Side-chain replacements in a nanobody against a bacterial HAD family hydrolase

The target is a bacterial HAD family hydrolase: MNIFFDVDQTLVHIDQHTNALRPGAREAMQRLKAAGHRVYVWSAAGLAHVERVVHLHGLSEWVDGMFDKDPRVEPRPDFIIDDDWFLVEKYGGHCVRQYRSVDPEDRELEAALQRLAELGHL

The starting binder is a nanobody, numbered sequentially along its chain: EVQLVESGGGLVQPGGSLTLSCAASGSISSFEYMAWYRQAPGKKRELVAGIKNNGKTDYMDSVKGRFTISRDNAKNSVYLQMNSLRAEDTAVYYCAAFEHVYYLNVLYWGQGTLVTVSS

Predicted structure:
């Protein structure tokens, strides 16, 4: 499947002093790649922002493509992981809580993978 | 469990306007998203508009510029202002609330209100 991750409040928390990867983000991408999925990252903030975050956190090895959020994107999303329920409803996927601050106990990306497992994709 | 009750539906001429209301039985301030969906006869229910707790709104292209969603947490209500109505807007309109329950995404649904756009 083509699995798309949003950046802000999904994979990372960013503010004036912080650019912090959400707990389990790297493991989630690794598990999806190991299961034979394609992993993509996209953002309404644009491609340059996606590239900066992916490179800053050393995620490039597991990312098959990076995009600006565009409804005409190719490959098309099969499953999105996003904090925006409207987009999750539009494309299909799992809605995570917004990652508004560094929280080492956050389990939301694990929950997204649990949903994929329940659907038979892990 | 919150209950959602829609109102404001009715018969309207093309080009007309209606305001739909969705009243909740309890607080809506904890719901990250509230949304309007619609279902035309013989079609699947479709998302129309959504509003986040922070006030950010999103619209499907078919209604963008004509419909406005708003929420009033103090009144536990969500509204859909529909302008420039067309025949294709005829549907039963449903209010929905989204909640995270542990790792599950849960939607609460209203019972619907009928909007008919006909000359």
């Amino acid at each position: 499947m083509n699995i798309f991750f949003d950046v802000d409040q999904t994979l990372v928390h960013i503010d004036q002093h912080t650019n912090a990867l959400r707990p389990g983000a790297r493991e989630a991408m690794q598990r999806l790649k190991a299961a034979g999925h394609r992993v993509y990252v996209w953002s309404a903030a644009g491609l340059a922002h996606v590239e900066r975050v992916v490179h800053l956190h050393g995620l490039s090895e597991w990312v098959d493509g990076m995009f600006d959020k565009d409804p005409r994107v190719e490959p098309r999303p099969d499953f999105i992981i996003d904090d925006d329920w409207f987009l999750v409803e539009k494309y299909g996927g799992h809605c995570v809580r917004q990652y508004r601050s560094v929280d080492p106990e956050d389990r939301e990306l694990e929950a997204a993978l649990q949903r994929l497992a329940e659907l038979g994709h892990l | 469990e919150v209950q959602l009750v829609e109102s404001g539906g009715g018969l309207v001429q093309p080009g007309g306007s209606l305001t739909l209301s969705c009243a909740a039985s309890g607080s809506i301030s904890s719901f990250e998203y509230m949304a309007w969906y619609r279902q035309a006869p013989g079609k699947k229910r479709e998302l129309v508009a959504g509003i986040k707790n922070n006030g950010k709104t999103d619209y499907m292209d078919s209604v963008k510029g004509r419909f406005t969603i708003s929420r009033d947490n103090a009144k536990n209500s969500v509204y859909l202002q529909m302008n420039s109505l067309r025949a294709e807007d005829t549907a039963v309109y449903y209010c929905a609330a989204f909640e995270h329950v542990y790792y599950l995404n849960v939607l609460y649904w209203g019972q619907g209100t009928l909007v008919t756009v006909s000359s």

All structures and effects on binding described here are computed, and none has been measured experimentally.

1. Would the binder replacements D58N/F98L change predicted binding relative to the starting nanobody, our first working design? Yes, it becomes much weaker. Binder D58 in CDR2 rests against target F86, near target D84, while binder F98 in CDR3 lies against target W85 and C95. The mutant cannot be placed reliably on the target, and this pair alone cannot tell us which replacement is responsible.

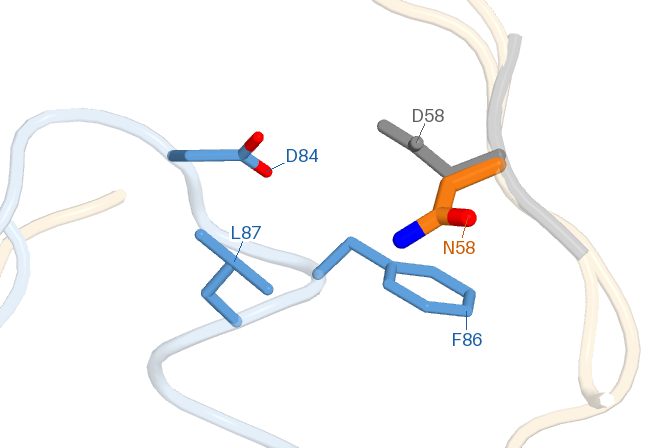
D58N overlaid on the earlier pose near target D84, F86 and L87, with the old side chain gray, the new one orange and target residues blue. In every panel, a dashed line is a polar contact in that particular model; a bond that most other predictions lack is treated as absent in the text.

2. Is the target predicted to be bound less tightly after H100Q? Yes, far less tightly. Binder H100 in CDR3 lies along target C95, V96 and R97, whereas the mutant's position is uncertain. Glutamine can still form hydrogen bonds, so the flat ring may be what it lacks.

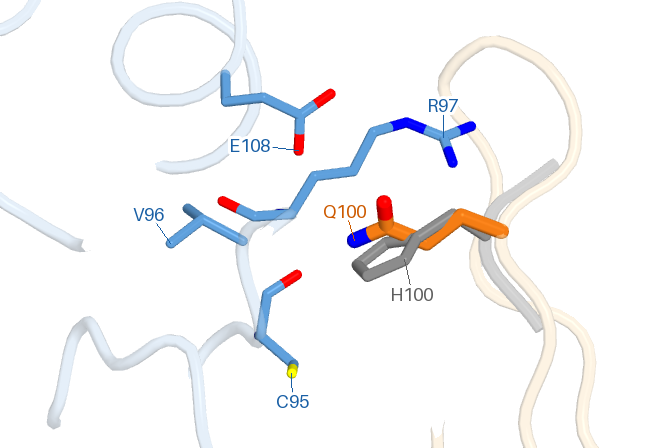
H100Q overlaid on the earlier pose, with target C95, V96, R97 and E108.

3. In predicted binding, is D58N alone an improvement or a regression? A regression. Asparagine removes a negative charge near target D84, which looks helpful on paper, yet no dependable binding geometry emerges to explain the loss. The drop is smaller than with D58N/F98L, suggesting that F98L does harm of its own there.

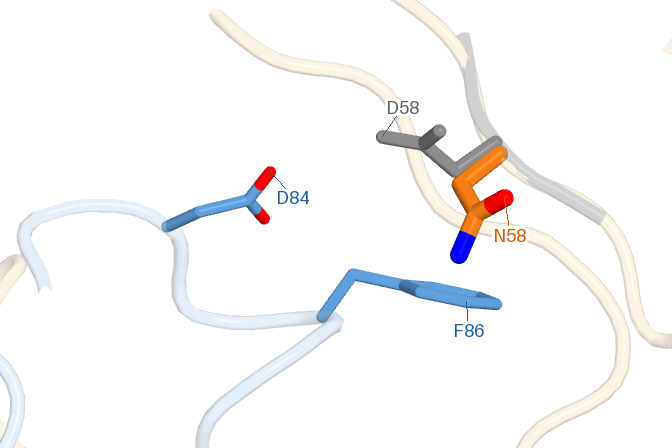
D58N overlaid on the earlier pose, beside target D84 and F86.

4. What verdict would you give N105F? Unfavorable; predicted binding falls sharply. Binder N105 in CDR3 sits against target C95 and hydrogen-bonds to its backbone. The new contacts are unclear, but a bulky ring without polar groups plausibly fits badly where a small amide sits.

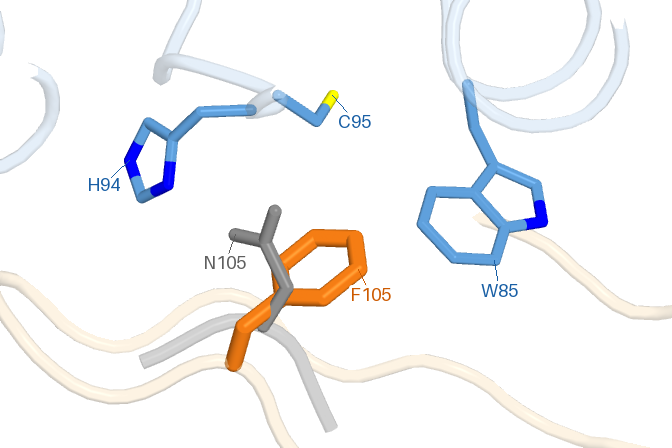
N105F with target W85, H94 and C95.

5. In what direction, if any, would L107D move predicted binding? Steeply downward. Binder L107 in CDR3 leans on target W85, and the mutant has no well-defined placement. A charged group is costly to strip of water, so aspartate probably makes a poor neighbor for that tryptophan.

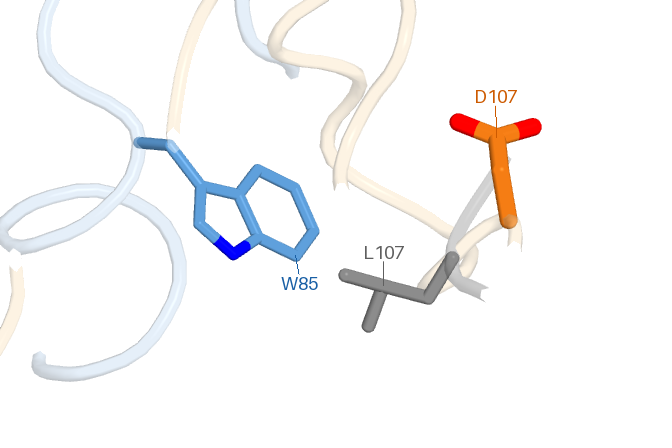
L107D overlaid on the earlier pose, next to target W85.

6. Would D58G leave the nanobody binding any differently? Yes, much more weakly, by prediction. Glycine removes the side chain that meets target F86 and may loosen CDR2, though the modeled complex is too uncertain to confirm either as the cause. Both ways of removing this charge near target D84 fare poorly.

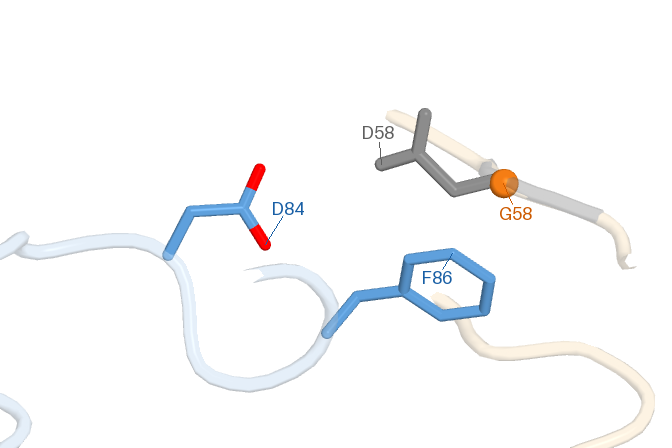
D58G overlaid on the earlier pose, with target D84 and F86.

7. Should we expect a looser hold on the target after G50Y? Yes, a far looser one. Binder G50 in CDR2 only grazes target F86. The mutant finds no convincing fit, perhaps because there is too little room here for a tyrosine ring.

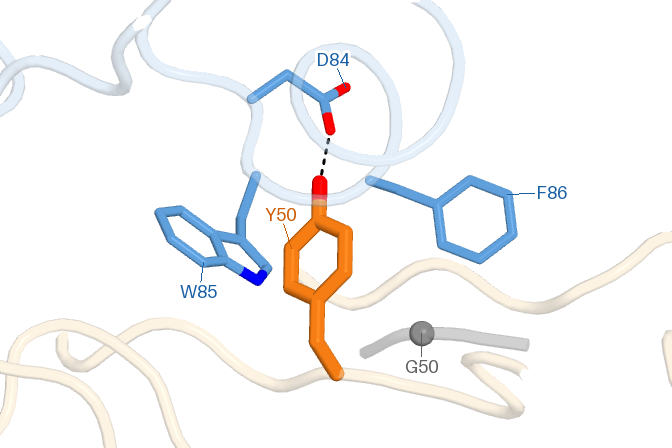
G50Y with target D84, W85 and F86.

8. Is N105V an improvement or a regression over the working design? A large predicted regression. Valine is close to asparagine in size, but its side chain cannot hydrogen-bond to the backbone of target C95. Its own contacts are unresolved, yet the result suggests that bulk is not the only concern here.

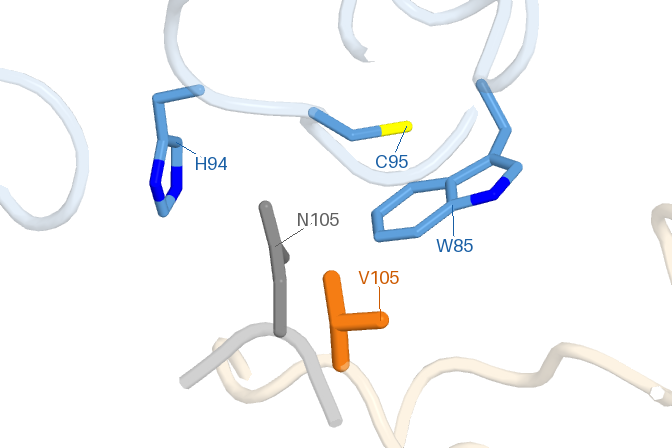
N105V with target W85, H94 and C95.

9. How would you judge E99R/H100R? Unfavorable; predicted binding goes down. In the binder's CDR3, E99 has no lasting contact with the target, while H100 meets target C95, V96 and R97. Added positive charge might repel target R97, but with two replacements and no trustworthy geometry, the cause stays open.

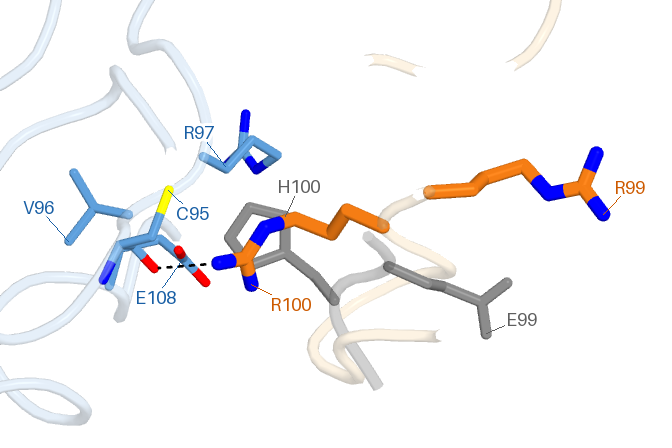
E99R/H100R with target C95, V96, R97 and E108.

10. Which way, if at all, would N105L shift predicted binding? Far downward. As with phenylalanine and valine, no clear arrangement succeeds the hydrogen-bonded contact with target C95. Hydrophobic side chains of different sizes all lose, which points to a need for asparagine's polar amide.

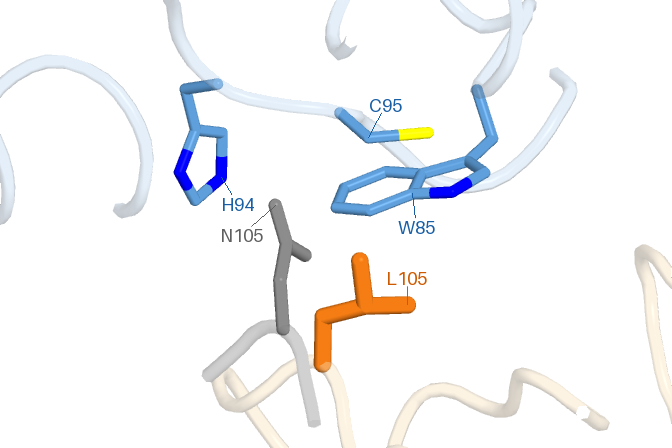
N105L with target W85, H94 and C95.

11. Would Y33W/L107V make any difference to binding? Yes, it is predicted to be much stronger. In CDR1, binder Y33 touches target D84 and W85 and hydrogen-bonds to the target backbone from D83 to W85; W33 instead nestles against target W85 and F86. Binder V107 gives up leucine's contact with target W85. Elsewhere, binder M60 reaches target K90, and binder Y102 gains a backbone hydrogen bond to target R97. Target D84 loses both its salt bridge with binder K52 and its closeness to binder D58, and binder H100 leaves target C95. Broader aromatic packing may outweigh the lost polar contacts, although neither replacement is tested alone. Both enter the working design.

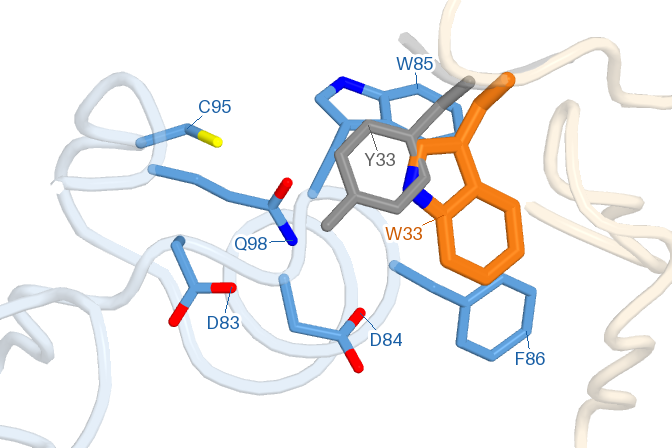
Y33W with target D83, D84, W85, F86, C95 and Q98.

12. Will the target be bound less tightly after H100Y/N105Q? Yes, far less tightly in the prediction. Binder H100 now touches target V96 and R97 and hydrogen-bonds to the latter's backbone, while binder N105 still bonds to target C95. Glutamine's extra length could misplace the amide, but the mutant's placement is doubtful and the two effects cannot be separated.

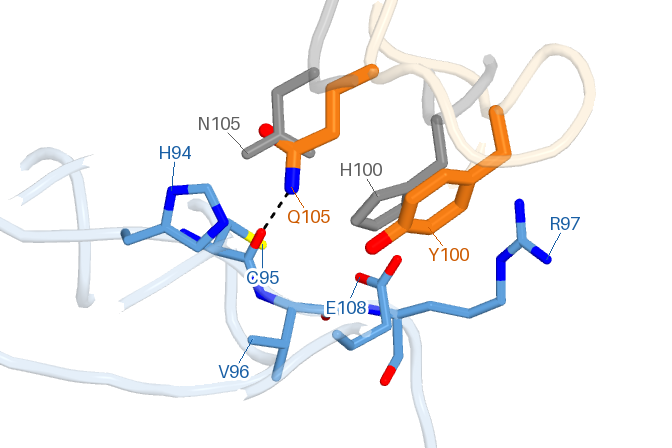
H100Y/N105Q with target H94, C95, V96, R97 and E108.

13. For predicted binding, is Y59F a step forward or back? Neither; it performs about on par. This CDR2 residue only brushes target F86 with or without its hydroxyl, which therefore seems to matter little. Binder L47 picks up a contact with target E89, but the working design keeps Y59.

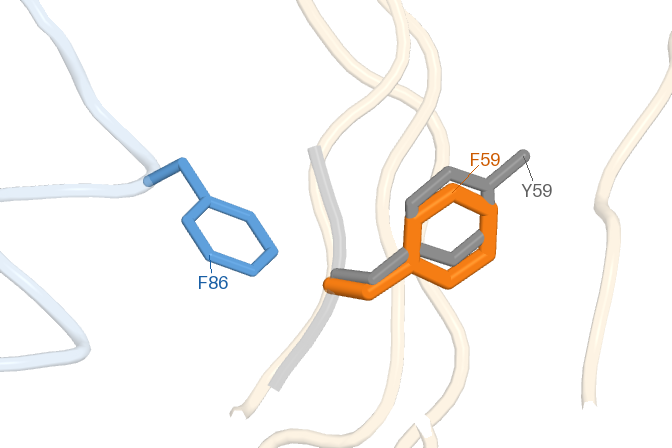
Y59F beside target F86.

14. What is your verdict on H100F? Favorable; predicted binding goes up. Phenylalanine gives up histidine's hydrogen bond to the backbone of target R97, but covers target C95 as well as V96 and R97. A nonpolar ring appears to suit this stretch, even though binder D58 again comes near the like charge of target D84. F100 joins the working design.

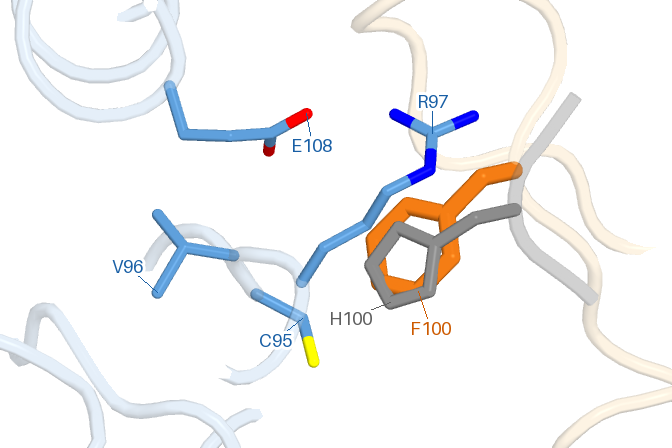
H100F with target C95, V96, R97 and E108.

15. In what direction, if any, would Y103K move predicted binding? Sharply downward. Binder Y103 in CDR3 rests on target A111 in a helix, whereas lysine merely skims target R97. Binder Y102 also loses its backbone hydrogen bond to target R97, and binder N105 its packing against target C95. The tyrosine may therefore help hold the surrounding loop in place.

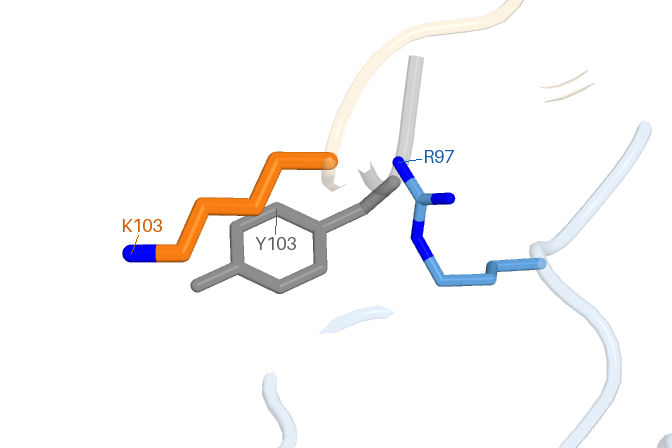
Y103K near target R97, with the old binder overlaid on the new pose.

16. Would Y102G leave the nanobody binding any differently from the working design? Yes, more strongly, as modeled. This CDR3 position hydrogen-bonds to target R97 through its backbone, and glycine keeps that bond. The unchanged contact does not explain the gain, though glycine might let the loop bend with less strain. G102 is carried forward.

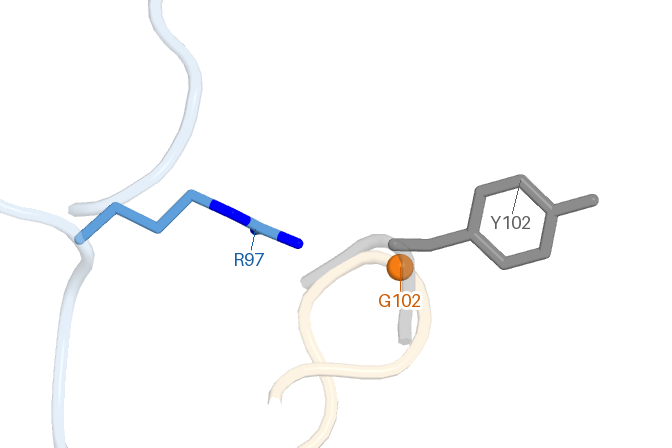
Y102G beside target R97.

17. Is the target expected to be held less tightly after G50Q? Yes, much less tightly. Where glycine scarcely reaches target F86, glutamine presses against it and hydrogen-bonds to its backbone. However, binder W33 loses target F86, and binder A35 and Y37 lose target W85. New contacts, from binder W33 to target C95 and from binder Y37 and L47 to target E89, apparently do not compensate. Like tyrosine, glutamine may crowd the aromatic patch, and G50 stays.

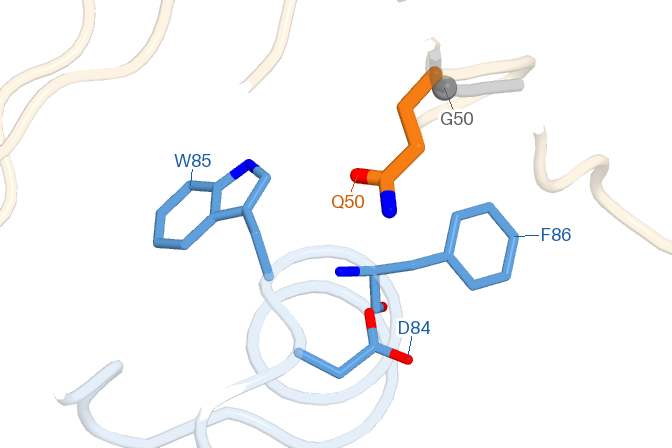
G50Q with target D84, W85 and F86.

The best design overall carries Y33W/H100F/Y102G/L107V and is predicted to bind far better than the starting nanobody: EVQLVESGGGLVQPGGSLTLSCAASGSISSFEWMAWYRQAPGKKRELVAGIKNNGKTDYMDSVKGRFTISRDNAKNSVYLQMNSLRAEDTAVYYCAAFEFVGYLNVVYWGQGTLVTVSS

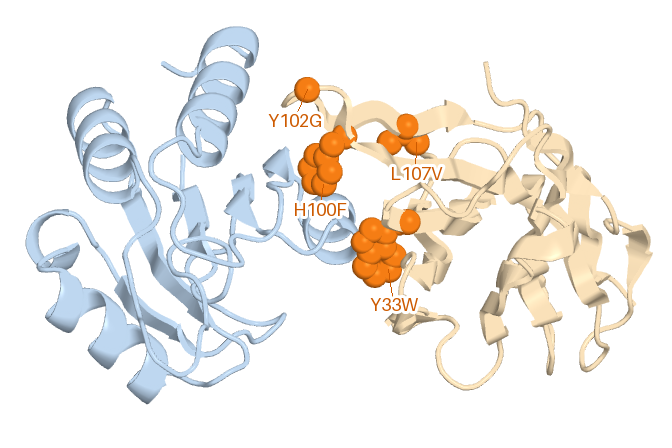
The final complex, with the target pale blue, the binder pale orange and the side chains that differ from the start as orange spheres.

The predictions favor a binder that surrounds target W85 and F86 with aromatic and other hydrophobic side chains. In the confidently modeled final interface, binder W33 meets both, binder A35, Y37 and F98 meet target W85, and binder L47 and M60 meet target F86. Polar contacts accompany this patch: binder Y37 hydrogen-bonds to target E89, and binder K56 forms a salt bridge with target D84.

Along target C95 to R97, the favored binder has a nonpolar ring at 100, glycine at 102 with its backbone hydrogen bond, and asparagine at 105 to bond with the target backbone. Binder Y103 extends the interface onto target R107, E108 and A111.

In the binder, the predictions argue against large side chains at 50, hydrophobic ones at 105, glutamine at 100, lysine at 103 and aspartate at 107. They also favor keeping binder D58 over asparagine or glycine, despite the like charge of target D84 nearby.